A tyrosine on a helix of the SCP2 domain-containing protein from Hyphomicrobiales was the landmark of this site. In the starting antibody Fv, hydrophobic VH side chains gathered around it, while VL lay against neighbouring loops and strands. No experiment stands behind this account: every structure and every verdict on binding was computed.

Target sequence: MSDKDQLVIPVKAVRDGVNKDPEFAIAARFWNARIRFYSNEADEYFMEIRDGRVVDFQQGSDGYKSSTIYVGGPRETWRDILKPAPARFCNDFFPAAIHRGMRLGGDLSSLYAYYSALQRILAVMRQEINGVKA

Starting design: VH: QVQLVQSGAEVKKPGSSVKVSCKASGGTFSNLLISWVRQAPGQGLEYLGVIFPKADFTRYNQKFKGRVTITADKSTSTAYMELSSLRSEDTAVYYCARSDFSPPKPGFFDYWGQGTMVTVSS VL: DVVMTQSPLSLPVTLGQPASISCRSSQSRLEGNVKLSVYWFQQRPGQSPRRLIYKNSNRASGVPDRFSGSGSGTDFTLKISRVEAEDVGVYYCMQMTVDPATFGQGTKLEIK

Here is the predicted structure of the unmutated complex.
Amino acid sequence: MSDKDQLVIPVKAVRDGVNKDPEFAIAARFWNARIRFYSNEADEYFMEIRDGRVVDFQQGSDGYKSSTIYVGGPRETWRDILKPAPARFCNDFFPAAIHRGMRLGGDLSSLYAYYSALQRILAVMRQEINGVKA
Amino acid sequence: QVQLVQSGAEVKKPGSSVKVSCKASGGTFSNLLISWVRQAPGQGLEYLGVIFPKADFTRYNQKFKGRVTITADKSTSTAYMELSSLRSEDTAVYYCARSDFSPPKPGFFDYWGQGTMVTVSS
Amino acid sequence: DVVMTQSPLSLPVTLGQPASISCRSSQSRLEGNVKLSVYWFQQRPGQSPRRLIYKNSNRASGVPDRFSGSGSGTDFTLKISRVEAEDVGVYYCMQMTVDPATFGQGTKLEIK
Repeated sequence: MSDKDQLVIPVKAVRDGVNKDPEFAIAARFWNARIRFYSNEADEYFMEIRDGRVVDFQQGSDGYKSSTIYVGGPRETWRDILKPAPARFCNDFFPAAIHRGMRLGGDLSSLYAYYSALQRILAVMRQEINGVKA
Repeated sequence: QVQLVQSGAEVKKPGSSVKVSCKASGGTFSNLLISWVRQAPGQGLEYLGVIFPKADFTRYNQKFKGRVTITADKSTSTAYMELSSLRSEDTAVYYCARSDFSPPKPGFFDYWGQGTMVTVSS
Repeated sequence: DVVMTQSPLSLPVTLGQPASISCRSSQSRLEGNVKLSVYWFQQRPGQSPRRLIYKNSNRASGVPDRFSGSGSGTDFTLKISRVEAEDVGVYYCMQMTVDPATFGQGTKLEIK
């Protein structure tokens, strides 16, 4: 794939999939977060989680509202992390942050506490982008 | 109960290395972040880095890049901090601190070890 | 790095009177448009630090209710409503919203 291909996340399918995922429901219990997902090439997505449920997921920014967490990096890294069988260091956000230029940050206590829920969001993104049934 | 027990005081020569241990009890060790912080005599607190064994994640303060190595042994619930190429200005008390992010009460540095005095002199 | 600046650095207080410690961050705009989250620690003479406040205003378990934290943006405050003899020590603010974690210089609280 070329570096010019947009990062396309099917926001409706991912929102519905995450809210139906039993592992997310457990891991995200009590989670309130505003998550900015971005690429260095200006792809941008916003997700709001309220009391363990995704209440909004949209392309673009939320304007001037603050995010609690950001996750972003090179479009190439996003492409690799979202493959159905990702390579080493692209199986998860933290290895990609160490080795492939992903950046994670913001409220680090929230990020670490709910990292398992963030992993479930990534898993659902993979499933919906690649057409794999859960 | 929750406890962090560090190894004993060390006296080192310049240019050598020191390895300080921190044994954690209470909770599930792999779910903890173990951080290292030092305090030179009469000075404030300075962050060195962190290990999160569950995620195979280690991060260092760039000020110490290349000299500090943080590791963990899950079988003994022990974290280690090694500081190499020691200088006299590395004389400090070295603390480990844990962070338990099990929901719903996430937070940093909820318990601290007793500290390990490292003295670097010729 | 985010610099955390405490004021005052020395705080003599009469027993039973209130005390207030200020902590200011060097940055108001953070990566990802996130808000700063501040922690407060107490270090009694000869002891390890002890967490008092997490995430600006939440009291840690076992911390007396005379301790409270407040603030947002770049300005944060620790208050002790009625100082007791056991409160003598050095107080540190810290942020870990932006890596690396950084501490204020410390405020030495003494009974006058």

Residues are numbered sequentially along each chain, which makes that tyrosine target Y112.

## Trial 1: VH K54Q and F57W

In CDR-H2, K54 grazed target S116, while F57 rested against target F94, I98 and Y112. Replacing them with glutamine and tryptophan reduced predicted binding, and the variant could not be placed reliably. The larger ring may have crowded the hydrophobic patch, but neither replacement was tested alone.

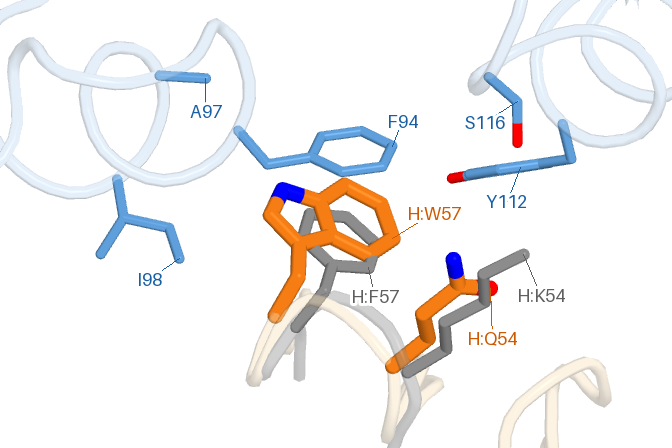
VH F57W and K54Q are shown near target F94, A97, I98, Y112 and S116, with old side chains gray, new ones orange and target residues blue. Dashes in these pictures mark polar contacts in a single prediction; the discussion ignores those that don't recur across predictions.

## Trial 2: VL V34G

V34 of CDR-L1 lay against target S67, T68 and G106. With glycine there, the modelled interaction got weaker, and no dependable pose emerged. Losing the side chain probably removed useful packing and loosened the loop.

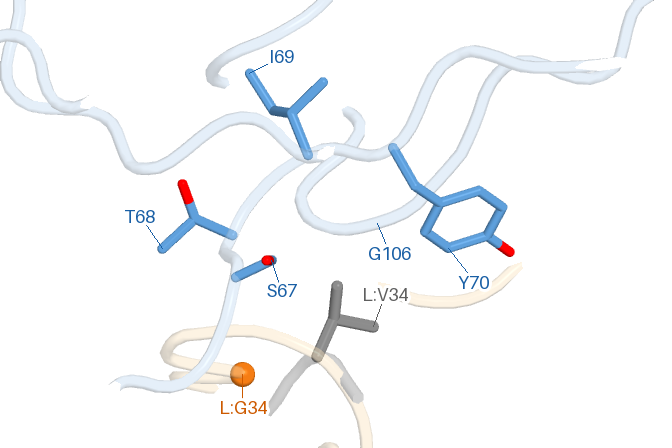
VL V34G is shown with target S67, T68, I69, Y70 and G106.

## Trial 3: VL T97Q

Glutamine replaced the CDR-L3 threonine that sat against target G106. Predicted binding was essentially unchanged, so the starting design remained the current lead. Q97 only brushed target G106, D107 and L108, apparently gaining little from its longer reach.

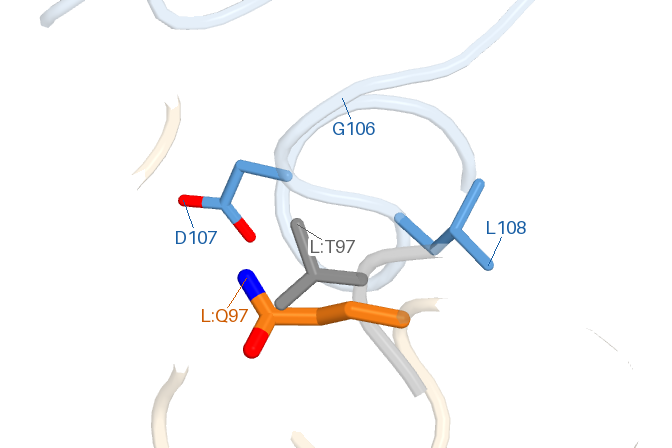
VL T97Q appears beside target G106, D107 and L108.

## Trial 4: VH L33I and VL K55Q

VH L33 in CDR-H1 touched target Y112, and VL K55 in CDR-L2 formed a salt bridge with target D107 and a hydrogen bond to S109. The double replacement was predicted to bind about as well and was not kept. Isoleucine still met Y112, while glutamine preserved the hydrogen bond without the salt bridge. In this pairing, at least, the charge seemed dispensable.

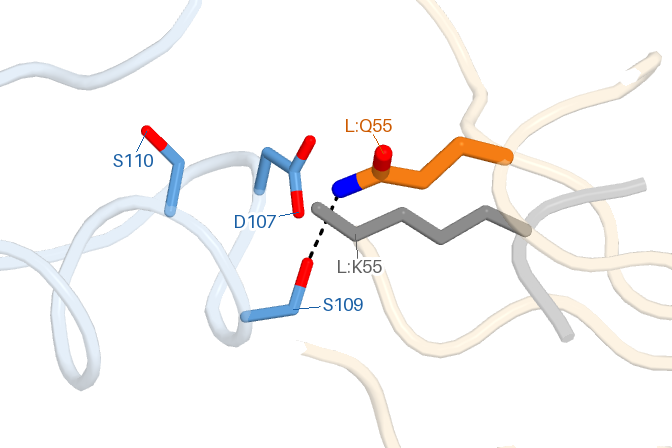
VL K55Q is drawn with target D107, S109 and S110.

## Trial 5: VL K35P and K55H

Proline replaced K35, which leaned on target S66 from CDR-L1, and histidine replaced K55, the partner of target D107 and S109. The variant was predicted to bind worse, and its placement was uncertain. Proline may have distorted the loop, or histidine may have fallen short of the lysine's partners.

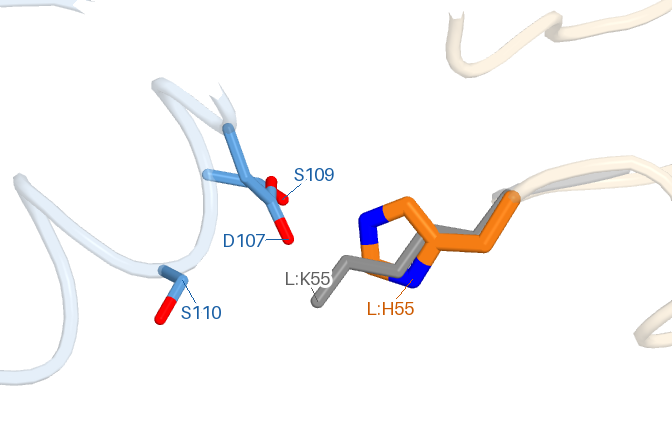
VL K55H is overlaid on the earlier design's pose, near target D107, S109 and S110.

## Trial 6: VL S37Y

S37 of CDR-L1 had no consistent contact with the target. Tyrosine at this position improved predicted binding, and the variant became the current lead. The ring lay against target G106 and D107, apparently spanning a gap too wide for serine. Nearby, VL E31 gained a hydrogen bond to target Y38 and packing against R103.

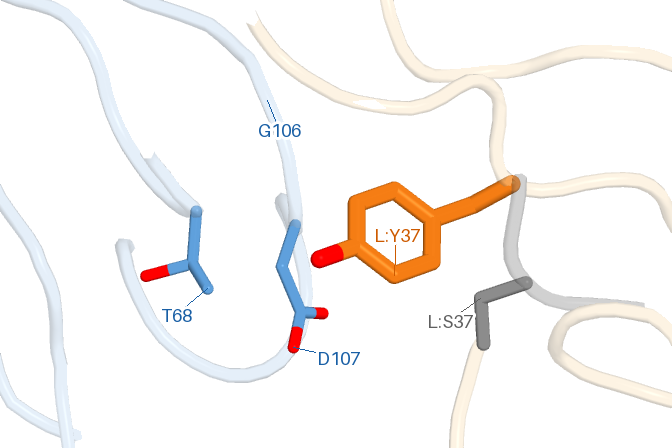
VL S37Y is shown with target T68, G106 and D107.

## Trial 7: VL K55F

In the current lead, K55 both packed and paired its charge with target D107, and it hydrogen-bonded to S109. Phenylalanine made the modelled interaction much weaker, leaving no trustworthy pose. Given the earlier tolerance of glutamine, the likely problem was a bulky, nonpolar ring facing groups that needed polar partners.

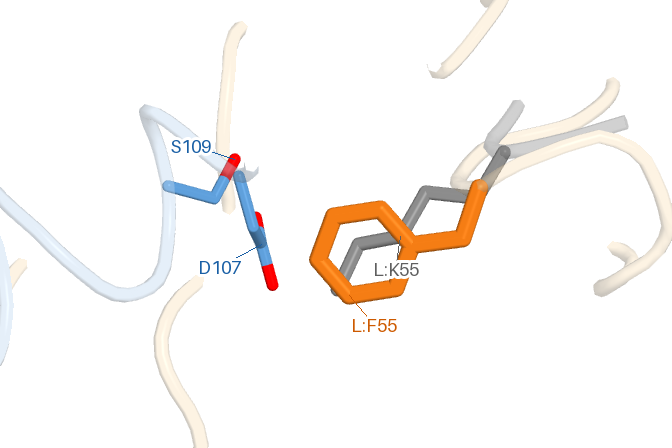
VL K55F appears next to target D107 and S109.

## Trial 8: VH T58S

T58 in CDR-H2 made only glancing contact with target I98. Serine left predicted binding about the same and was not carried forward. It skimmed I98 just as lightly, suggesting that the methyl group mattered little. VH P103 also lost contact with target Y114, at no evident cost.

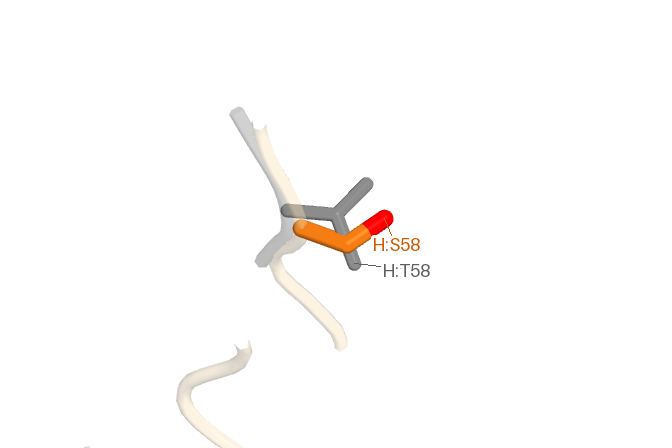
VH T58S is shown with no target residue close enough to draw.

## Trial 9: VH F108L

F108 of CDR-H3 pressed against target L108, S109 and Y112. Its replacement by leucine greatly improved predicted binding and entered the current lead. Yet the new side chain only grazed target L108. Elsewhere, VH R59 gained a hydrogen bond to the backbone of target A97, and VH P103 left target Y114. The local contacts did not explain the gain, though a smaller residue may have let VH settle more favorably.

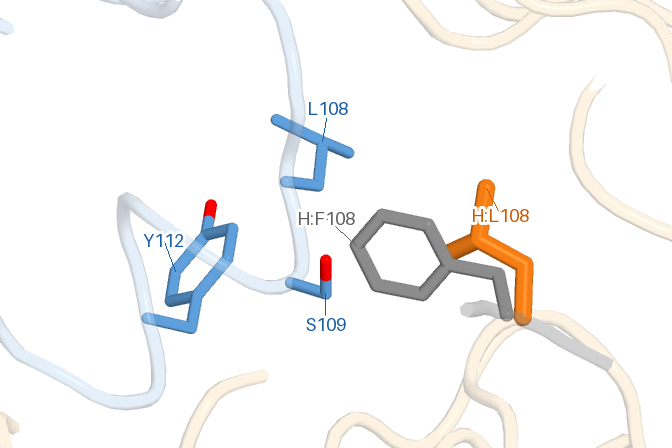
VH F108L is drawn beside target L108, S109 and Y112.

## Trial 10: VL T97N

By now T97 both touched target G106 and shared a backbone-to-backbone hydrogen bond with it. Predicted binding was reduced with asparagine. N97 kept those contacts and added a hydrogen bond to the G106 backbone, but VL Y37 lost its packing there, and VH R59 lost its bond to target A97. Those losses may have outweighed the local gain.

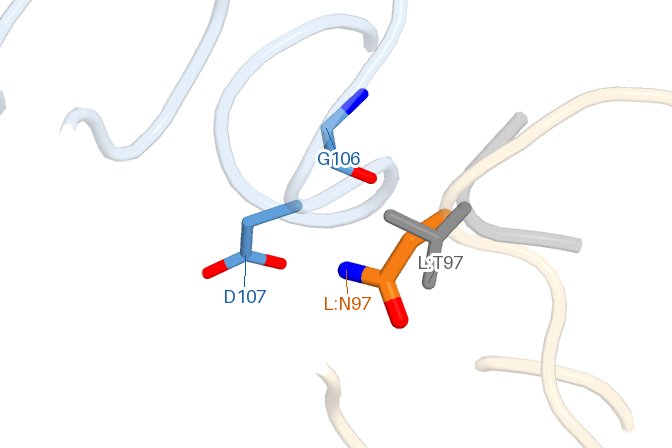
VL T97N is shown with target G106 and D107.

## Trial 11: VH R59W and VL V34I

VH R59 of CDR-H2 lay against target A97 and bonded to its backbone, while VL V34 nestled among target S67, I69, Y70 and G106. With tryptophan and isoleucine in their places, the Fv was predicted to bind far worse. No reliable arrangement was found. A lost hydrogen bond or crowding at either position could have been responsible.

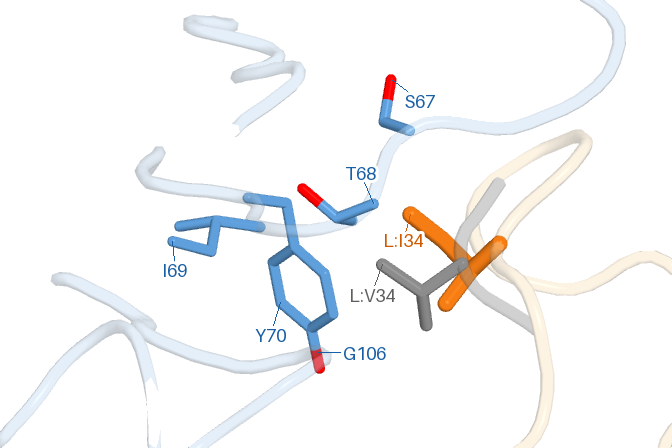
VL V34I appears among target S67, T68, I69, Y70 and G106.

## Trial 12: VH F101L and P104R

Within CDR-H3, F101 contacted target L108, S109, Y112 and A113, whereas P104 had no lasting partner. The modelled interaction got stronger with the two replacements, and both joined the current lead. L101 retained target Y112 and A113, and R104 found no regular contact. VH L108 now reached target S109, while VL V34 traded target S67 and I69 for T68. Easier packing or a freer loop might have helped, but the two effects could not be separated.

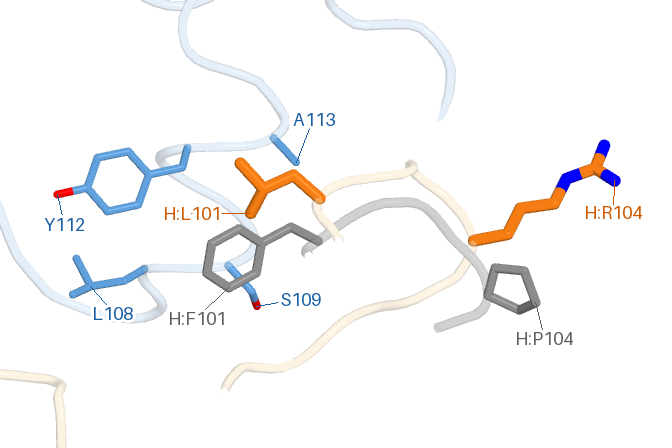
VH F101L and P104R are shown with target L108, S109, Y112 and A113.

## Trial 13: VL Y37S

Y37, resting on target G106 and D107, was returned to serine. Predicted binding fell, so tyrosine stayed. Serine made no stable contact, VL K35 lost a backbone hydrogen bond with target S67, and VL K55 no longer packed against D107. Together with trial 6, this suggested that the ring both filled space and steadied its neighbours.

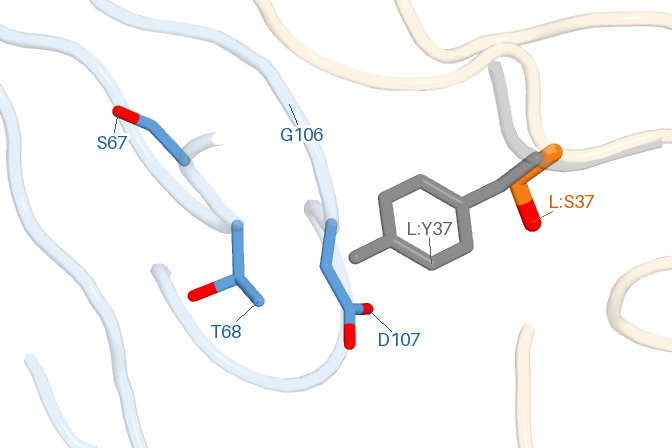
VL Y37S is drawn with target S67, T68, G106 and D107.

## Trial 14: VH L108N

Asparagine replaced VH L108, which touched target L108 and S109. This variant was predicted to bind worse. N108 hydrogen-bonded to S109 but gave up the leucine's packing, and VL K55 lost its packing against target D107. A polar bond was apparently a poor exchange for hydrophobic contact here.

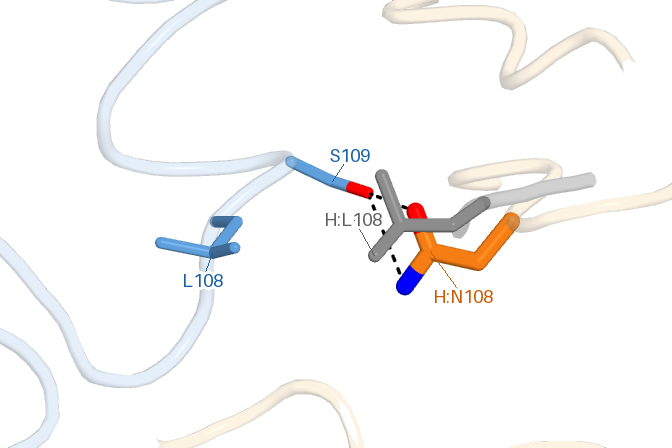
VH L108N appears beside target L108 and S109.

## What the predictions favored

The best design came from trial 12. It carried VH F101L, P104R and F108L with VL S37Y, had a confidently modelled interface, and was predicted to bind far better than the start.

Final design: VH: QVQLVQSGAEVKKPGSSVKVSCKASGGTFSNLLISWVRQAPGQGLEYLGVIFPKADFTRYNQKFKGRVTITADKSTSTAYMELSSLRSEDTAVYYCARSDLSPRKPGLFDYWGQGTMVTVSS VL: DVVMTQSPLSLPVTLGQPASISCRSSQSRLEGNVKLYVYWFQQRPGQSPRRLIYKNSNRASGVPDRFSGSGSGTDFTLKISRVEAEDVGVYYCMQMTVDPATFGQGTKLEIK

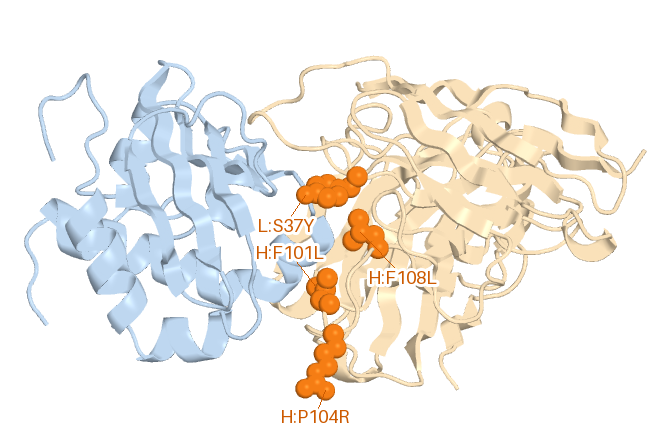
The whole final complex is shown with the target pale blue, the binder pale orange and side chains that differ from the start as orange spheres.

On the helical side, the predictions favored hydrophobic cover for target Y112, supplied by VH L33, F52, F57 and L101, with F57 extending to F94 and I98. VH position 108 was best served by leucine, ahead of both an aromatic ring and a polar amide. Leucine at VH 101 was supported only in combination with R104.

Along the loops and strands, the favored design placed a tyrosine at VL 37 over target G106 and D107, a valine at VL 34, and a long polar side chain at VL 55 facing D107. VL E31, never varied, paired with target R103 and Y38, while CDR-L1 and VL T97 made backbone hydrogen bonds to target S67 and G106, respectively.

The predictions argued against glycine at VL 34, phenylalanine at VL 55 and asparagine at VL 97. Tryptophan at VH 57 or 59, like proline at VL 35, was suspect but tested only alongside another replacement. Overall, this target favored side chains that fitted without disturbing their neighbours, and an added hydrogen bond did not help predicted binding when packing was lost with it.